# Mutating a minibinder against a Dietzia DUF3263 protein

A tyrosine stands on a helix in the middle of this binding site, offering its aromatic ring as a surface for side chains to rest against. It belongs to the target, a DUF3263 domain-containing protein from Dietzia, whose partner here was a helical minibinder of 76 residues.

Target sequence: MTDLEHKIMQFESRWWRLAGSKDTAIRDELDLTPTRYYQRLHQLISRADVHATYPVLVNRLRRRTTRRPARPTVGTLNLD

Starting binder: SLEREAARLKSKLQNLLVKYEDELVKEGITPGKMMRLVYLGQYAELGKFIKEIKDKKMKREIMDTHKELVKVKAML

The two are predicted to dock like this:
């Protein structure tokens, strides 16, 4: 995994309440547009080497992409 | 398999959103939001953004891929 790929996964592990705040932080911290960030995130969660490195996070993200739209939970990991 | 075809179409749709990112912004459409909807699998909501696209070539490419993906997902 590249340094940017690690930064994306570490960034996604953080708690985000509001989509606007996350989008601003994506641009400021990663120098990516939200469009390119989410594309790379989708590609990352499908890779076996990424899954081996971030097993809990990847399993959580895979469950969200295969379920009906989730409502916010305590800690509010869902982006609106 | 249908799963592989869905993954291929999802990847193609994502590539189209990156390809047309600047053009979507020029139309006042938020490509980051659209990509997040693809990530979350919210294809009905995504369709609302696609409907607002004015450029005919861009709309046709994105809409055709979206419709094919929705069709494949419905068969799963």
């Amino acid at each position: 995994m590249t340094d940017l790929e690690h930064k994306i996964m570490q960034f996604e592990s953080r708690w985000w309440r509001l989509a606007g705040s996350k989008d601003t932080a994506i641009r400021d911290e990663l120098d990516l547009t939200p469009t390119r960030y989410y594309q790379r995130l989708h590609q990352l969660i499908s890779r076996a080497d990424v899954h081996a490195t971030y097993p809990v996070l990847v399993n959580r993200l895979r469950r969200r992409t295969t379920r009906r739209p989730a409502r916010p939970t305590v800690g509010t990991l869902n982006l609106d | 398999s249908l799963e592989r075809e869905a993954a291929r179409l999802k990847s193609k749709l994502q590539n189209l959103l990156v390809k047309y990112e600047d053009e979507l912004v020029k139309e006042g459409i938020t490509p980051g939001k659209m990509m997040r909807l693809v990530y979350l699998g919210q294809y009905a909501e995504l369709g609302k953004f696609i409907k607002e696209i004015k450029d005919k070539k861009m709309k046709r490419e994105i809409m055709d891929t979206h419709k094919e993906l929705v069709k494949v997902k419905a068969m799963l």

All structures and binding effects described here were computed, and none was measured.

In the starting model, the binder's second helix laid M35, R36 and Y39 against that tyrosine, target Y38. Its first helix supplied polar contacts through Q14, N15 and E21. Each design was made from the running best, initially this starting binder, and compared with it.

## Design 1: M35H

Binder M35, in the second helix, lay against target T35, Y38 and Q39. Taken on its own, M35H appeared to disfavor predicted binding strongly. The variant could not be placed reliably on the target. A rigid, polar ring probably fits poorly where flexible methionine can bend between its neighbors.

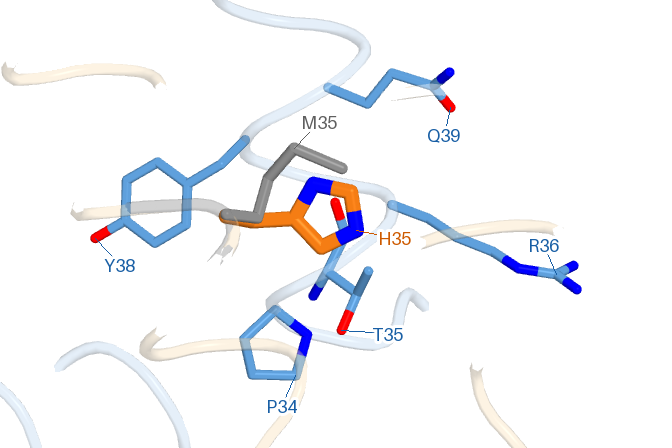
M35H is overlaid on the earlier pose near target T35, Y38 and Q39, with the old side chain gray, the new one orange and target residues blue. Throughout, dashed lines are the polar contacts of just the one model drawn; the text goes by what most predictions agree on, which may be fewer bonds.

## Design 2: L17R

Binder L17, in the first helix, only grazed target T35. With L17R, the interaction was predicted to be heavily disfavored, and no dependable binding mode emerged. Arginine may have brought unwelcome positive charge near target R36, or disturbed the binder's own packing.

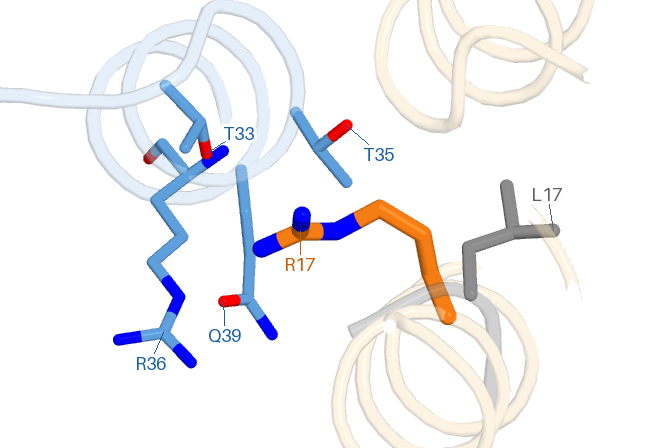
L17R is overlaid on the earlier pose near target T33, T35, R36 and Q39.

## Design 3: V18I

Binder V18, also in the first helix, brushed target T35, R36 and Q39. The V18I binder was predicted to be looser than the running best, and its placement was uncertain. Isoleucine adds just one carbon, so the loss suggests that this position had little room to spare.

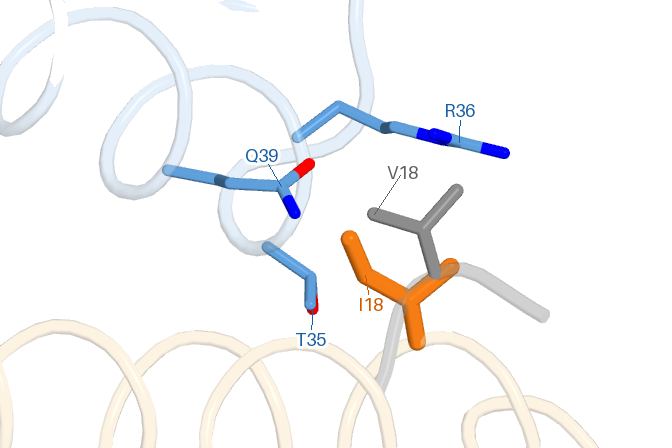
V18I is shown with target T35, R36 and Q39.

## Design 4: E21N

Binder E21, in the first helix, nestled against target T33 and T35, hydrogen-bonded to them and formed a salt bridge with target R36. The computed effect of E21N on binding was very unfavorable, leaving no well-defined complex. Shorter and uncharged, asparagine probably lacked both the reach and the attraction of glutamate.

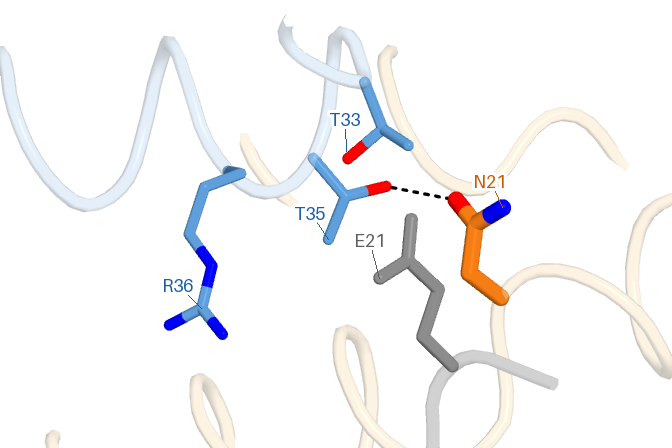
E21N is shown with target T33, T35 and R36.

## Design 5: P31H and Y39N

In the binder's second helix, P31 touched target T35, while Y39 lay against target Y38, L41, H42 and T65. Taken together, P31H and Y39N appeared to weaken modelled binding greatly. No trustworthy arrangement was found. Asparagine may be too polar for that largely nonpolar patch, but either mutation could have been responsible.

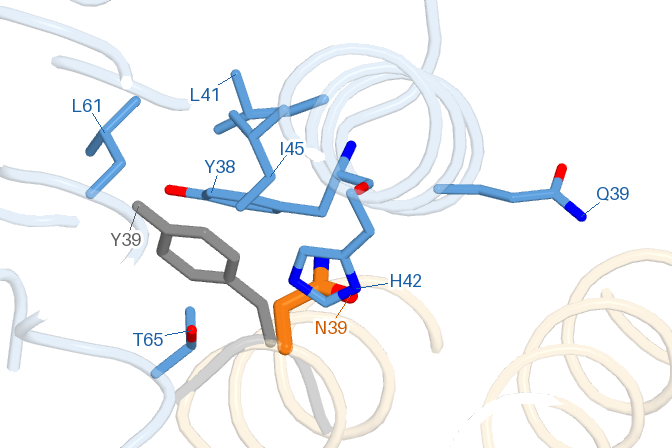
Y39N is overlaid on the earlier pose near target Y38, L41, H42 and T65.

## Design 6: E21W

Tryptophan replaced binder E21, the partner of target T33, T35 and R36. Under E21W, binding was expected to be strongly disfavored, and the model did not settle on a position. A bulky indole presumably could not stand in for a carboxylate that accepts hydrogen bonds from threonines.

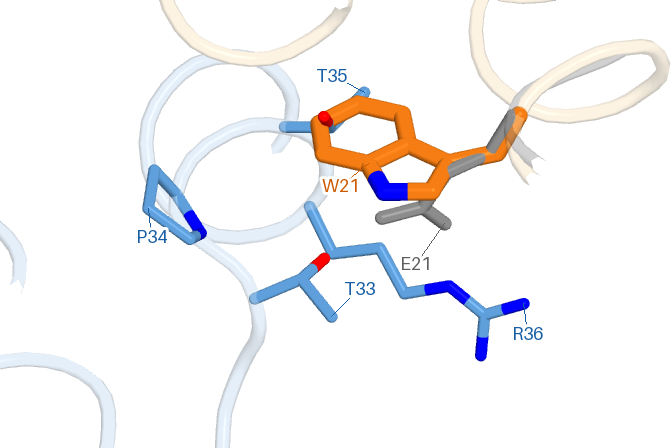
E21W is overlaid on the earlier pose near target T33, T35 and R36.

## Design 7: M35F

Phenylalanine took the place of binder M35 against target T35, Y38 and Q39. The M35F binder was predicted to be far looser than the running best, with no reliable fit. Since phenylalanine is also nonpolar, methionine's slim, flexible shape probably mattered in addition to its hydrophobicity.

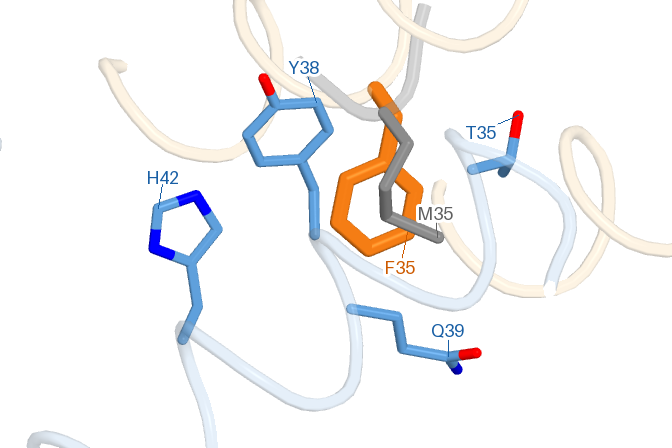
M35F is shown with target T35, Y38, Q39 and H42.

## Design 8: R36Y

Binder R36, in the second helix, rested on target Y38. The predicted effect of R36Y on binding was very unfavorable. The complex was too uncertain to reveal new contacts. One possibility is that, with bulky binder Y39 a helical turn away, there was no room for another ring.

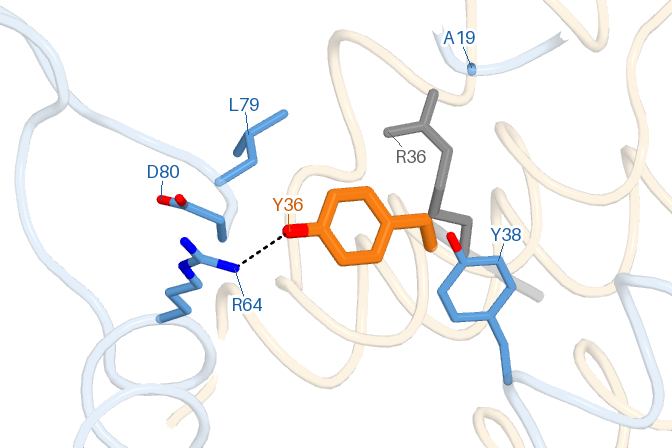
Binder R36Y is shown with target A19, Y38 and R64.

## Design 9: V18T and E21S

Binder V18 skimmed target T35, R36 and Q39, and binder E21 bonded to target T33, T35 and R36. As a pair, V18T and E21S appeared to disfavor predicted binding sharply, and the binder's position became unclear. Losing the carboxylate is a plausible cause, given the other E21 mutations, although the threonine's share is unknown.

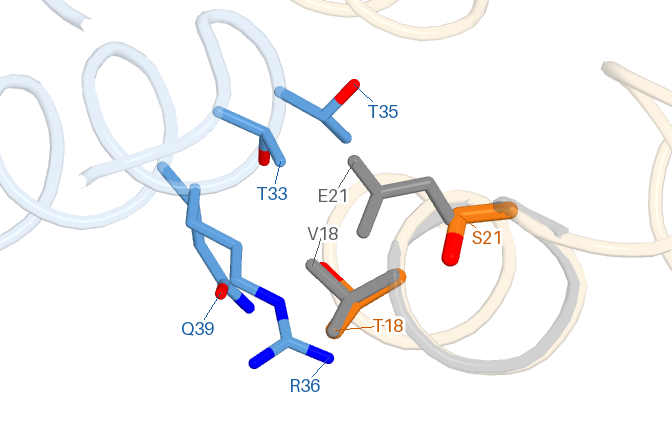
V18T and E21S are overlaid on the earlier pose near target T33, T35, R36 and Q39.

## Design 10: Q14R

Binder Q14, in the first helix, leaned on target H42 and hydrogen-bonded to it. With Q14R, the computed interaction was much less favored. No convincing complex formed, perhaps because arginine was too long for the space or its charge found no partner there.

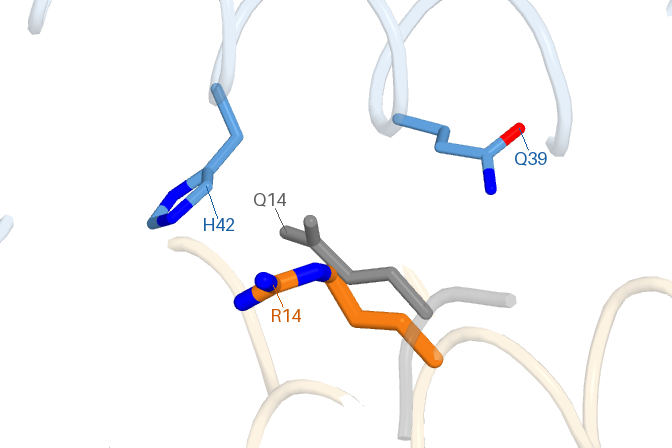
Q14R is shown with target Q39 and H42.

## Design 11: V18Y

Tyrosine replaced binder V18, which made light contact with target T35, R36 and Q39. The V18Y binder was expected to be much looser than the running best and had no clear resting place. This fits a size limit, since the larger tyrosine cost more than isoleucine had.

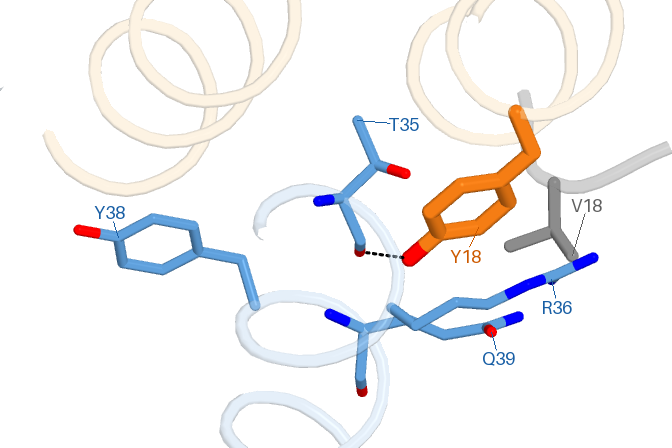
V18Y is shown with target T35, R36, Y38 and Q39.

## Design 12: G32N and M35Q

Binder G32, in the second helix, hydrogen-bonded through its backbone to target T35, while binder M35 met target T35, Y38 and Q39. The modelled effect of G32N with M35Q was strongly unfavorable, and the binding geometry was unresolved. A side chain at 32 could block close approach, and an amide at 35 could spoil nonpolar packing, but this design cannot separate the two.

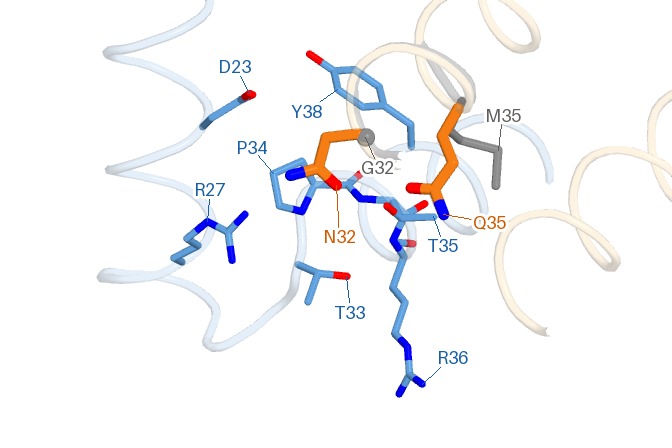
G32N and M35Q are overlaid on the earlier pose near target D23, T35 and Y38.

## Design 13: V38E and Y39E

Binder V38, in the second helix, had no lasting target contact, whereas its neighbor Y39 touched target Y38, L41, H42 and T65. Together, V38E and Y39E appeared to disfavor computed binding severely. No secure placement resulted. Burying charge against a mostly uncharged patch may have been costly, or the binder's fold may have suffered.

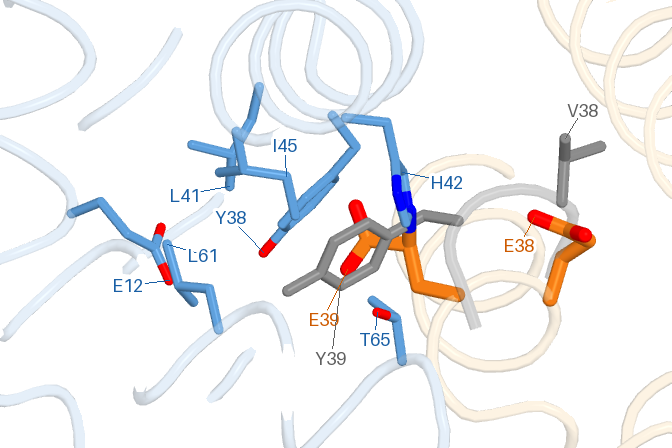
V38E and Y39E are shown with target E12, Y38, L41 and H42.

## Design 14: Y39V

Valine replaced binder Y39, whose ring met target Y38, L41, H42 and T65. Under Y39V, the interaction was predicted to be favored, and this design became the running best.

V39 packed only against target H42. Binder Q14 gave up its contacts with that histidine and leaned on target Q39, while binder V18 settled against target R36. A compact nonpolar side chain may have let the helices seat better. A residue with many contacts is therefore not necessarily the best occupant of its position.

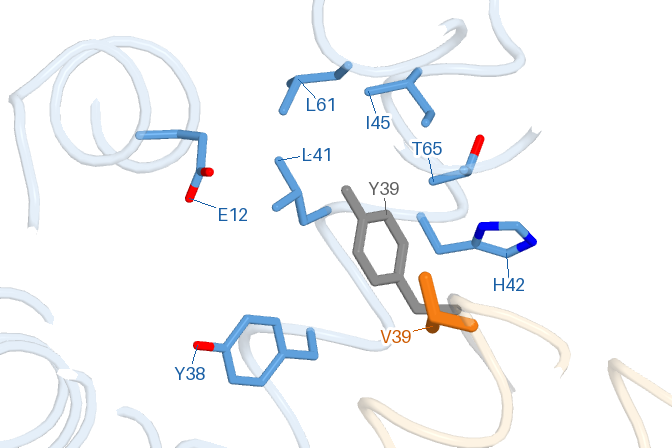
Y39V is shown with target Y38, L41, H42 and T65.

## Design 15: R36Y and K73N

Binder R36 still rested on target Y38, and binder K73, in the fourth helix, had no regular target partner. Taken together, R36Y and K73N appeared to favor predicted binding, and both joined Y39V in the running best.

Y36 packed against target Y38 and R64 and hydrogen-bonded to R64, while N73 made no lasting contact. The binder shifted: its E21 traded the salt bridge with target R36 for one with target R27 and gained a hydrogen bond to the backbone of target T35. Binder Q14 took over from N15 in hydrogen-bonding to target Q39, and binder P31 eased off target T35.

R36Y had fared very poorly in design 8, so its background mattered. The smaller V39 plausibly made room for the ring, although a role for N73 cannot be excluded.

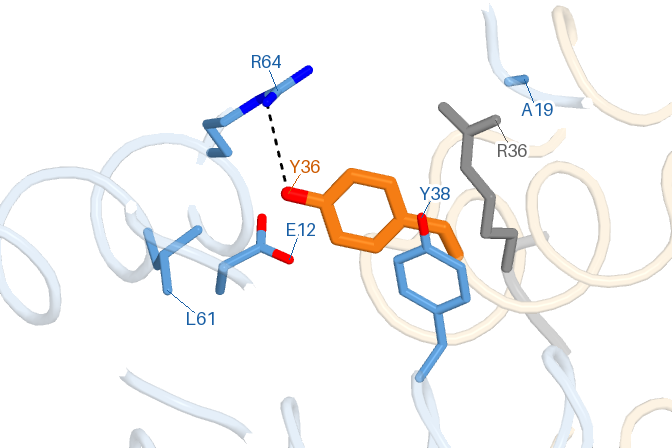
Binder R36Y is shown with target Y38, L61 and R64.

## Design 16: Y36R

Binder Y36, which engaged target Y38 and R64, reverted to arginine while N73 stayed. The Y36R binder was predicted to be far looser than the running best.

The arginine still lay on target Y38, and binder P31 regained its packing with target T35, but a positive charge now sat close to target R64. Repulsion and the lost contacts with R64 probably explain the drop. This reversal isolated the tyrosine's value in this background.

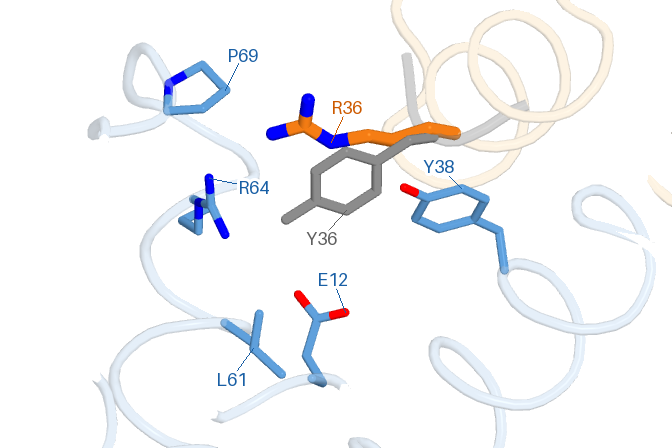
Y36R is shown with target Y38, L61 and R64.

## Design 17: T30Y and P31K

Binder T30, in a loop, sat against target A19, and binder P31 lightly touched target D23 and T35. The computed effect of T30Y with P31K was very unfavorable, and the variant could not be positioned with confidence. Threonine and proline often stabilize the start of a helix, so either replacement may have unsettled the second helix.

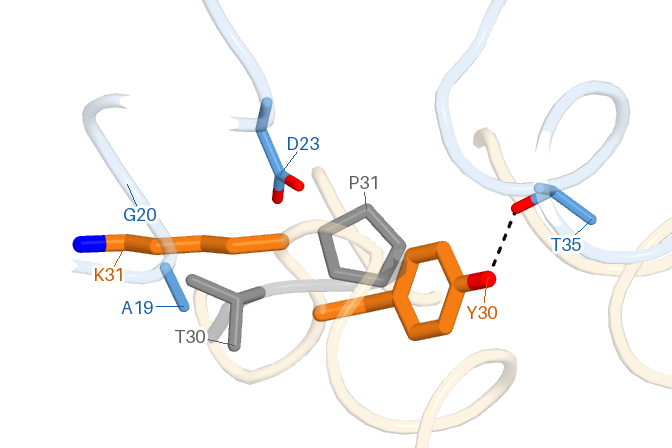
T30Y and P31K are shown with target A19, G20, D23 and T35.

## Design 18: L40F

Binder L40, at the end of the second helix, contacted target R64 and T65. On its own, L40F appeared to favor predicted binding strongly, and it was carried into the running best.

F40 kept those contacts, reached target H42, I45 and L61, and formed a backbone-to-backbone hydrogen bond with target T66. The backbone of binder V39 also gained a hydrogen bond to target H42, as did binder Q42 to the backbone of target R64. The ring probably filled a hydrophobic hollow that leucine had only bordered, drawing nearby polar groups together.

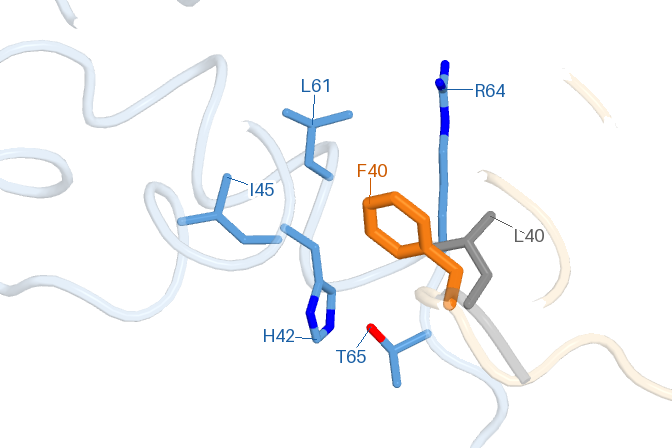
L40F is shown with target H42, I45, L61, R64 and T65.

## Design 19: K10E

Binder K10, in the first helix, scarcely reached target H42. Under K10E, the interaction was predicted to be essentially unaffected, and the mutation was not kept. E10 had no persistent target contact, suggesting that this position was too peripheral for its charge to matter much.

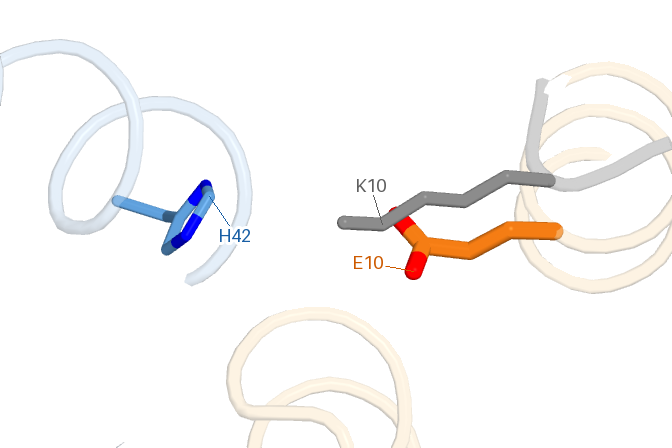
K10E is shown with target H42.

## What the target wants from a binder

The best overall was design 18, which carried R36Y, Y39V, L40F and K73N and was predicted to bind far better than the start.

Final binder: SLEREAARLKSKLQNLLVKYEDELVKEGITPGKMMYLVVFGQYAELGKFIKEIKDKKMKREIMDTHKELVKVNAML

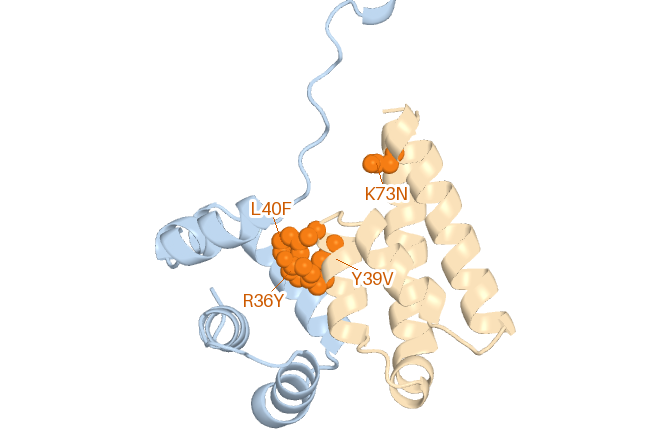
The whole final complex is shown with the target pale blue, the binder pale orange and the side chains that differ from the start as orange spheres.

On the binder's second helix, the predictions favored a closely fitted, largely nonpolar face. This meant a flexible methionine at 35 against target T35, Y38 and Q39, a compact valine at 39 against target H42, and a phenylalanine at 40 reaching target I45 and L61. Tyrosine at 36 was favored with V39 and N73 present, though in the final model it retained only its packing on target Y38. Hydrogen bonds flanked this face, from the backbones of binder G32 and G41 to target D23 and T66 respectively, and from binder Q42 to the backbone of target R64.

On the first helix, they favored glutamate at 21 for target R27, T33 and T35, glutamine at 14 for target Q39, and a small valine at 18 against target R36.

They argued against rings at binder position 35, extra bulk at 18, loss of the carboxylate at 21, and arginine at 14 or 17, or at 36 when it lay near target R64. Polar residues at 39 and mutations at 30 to 32 also fared poorly, but these were tried only in paired mutations, so those warnings are less certain.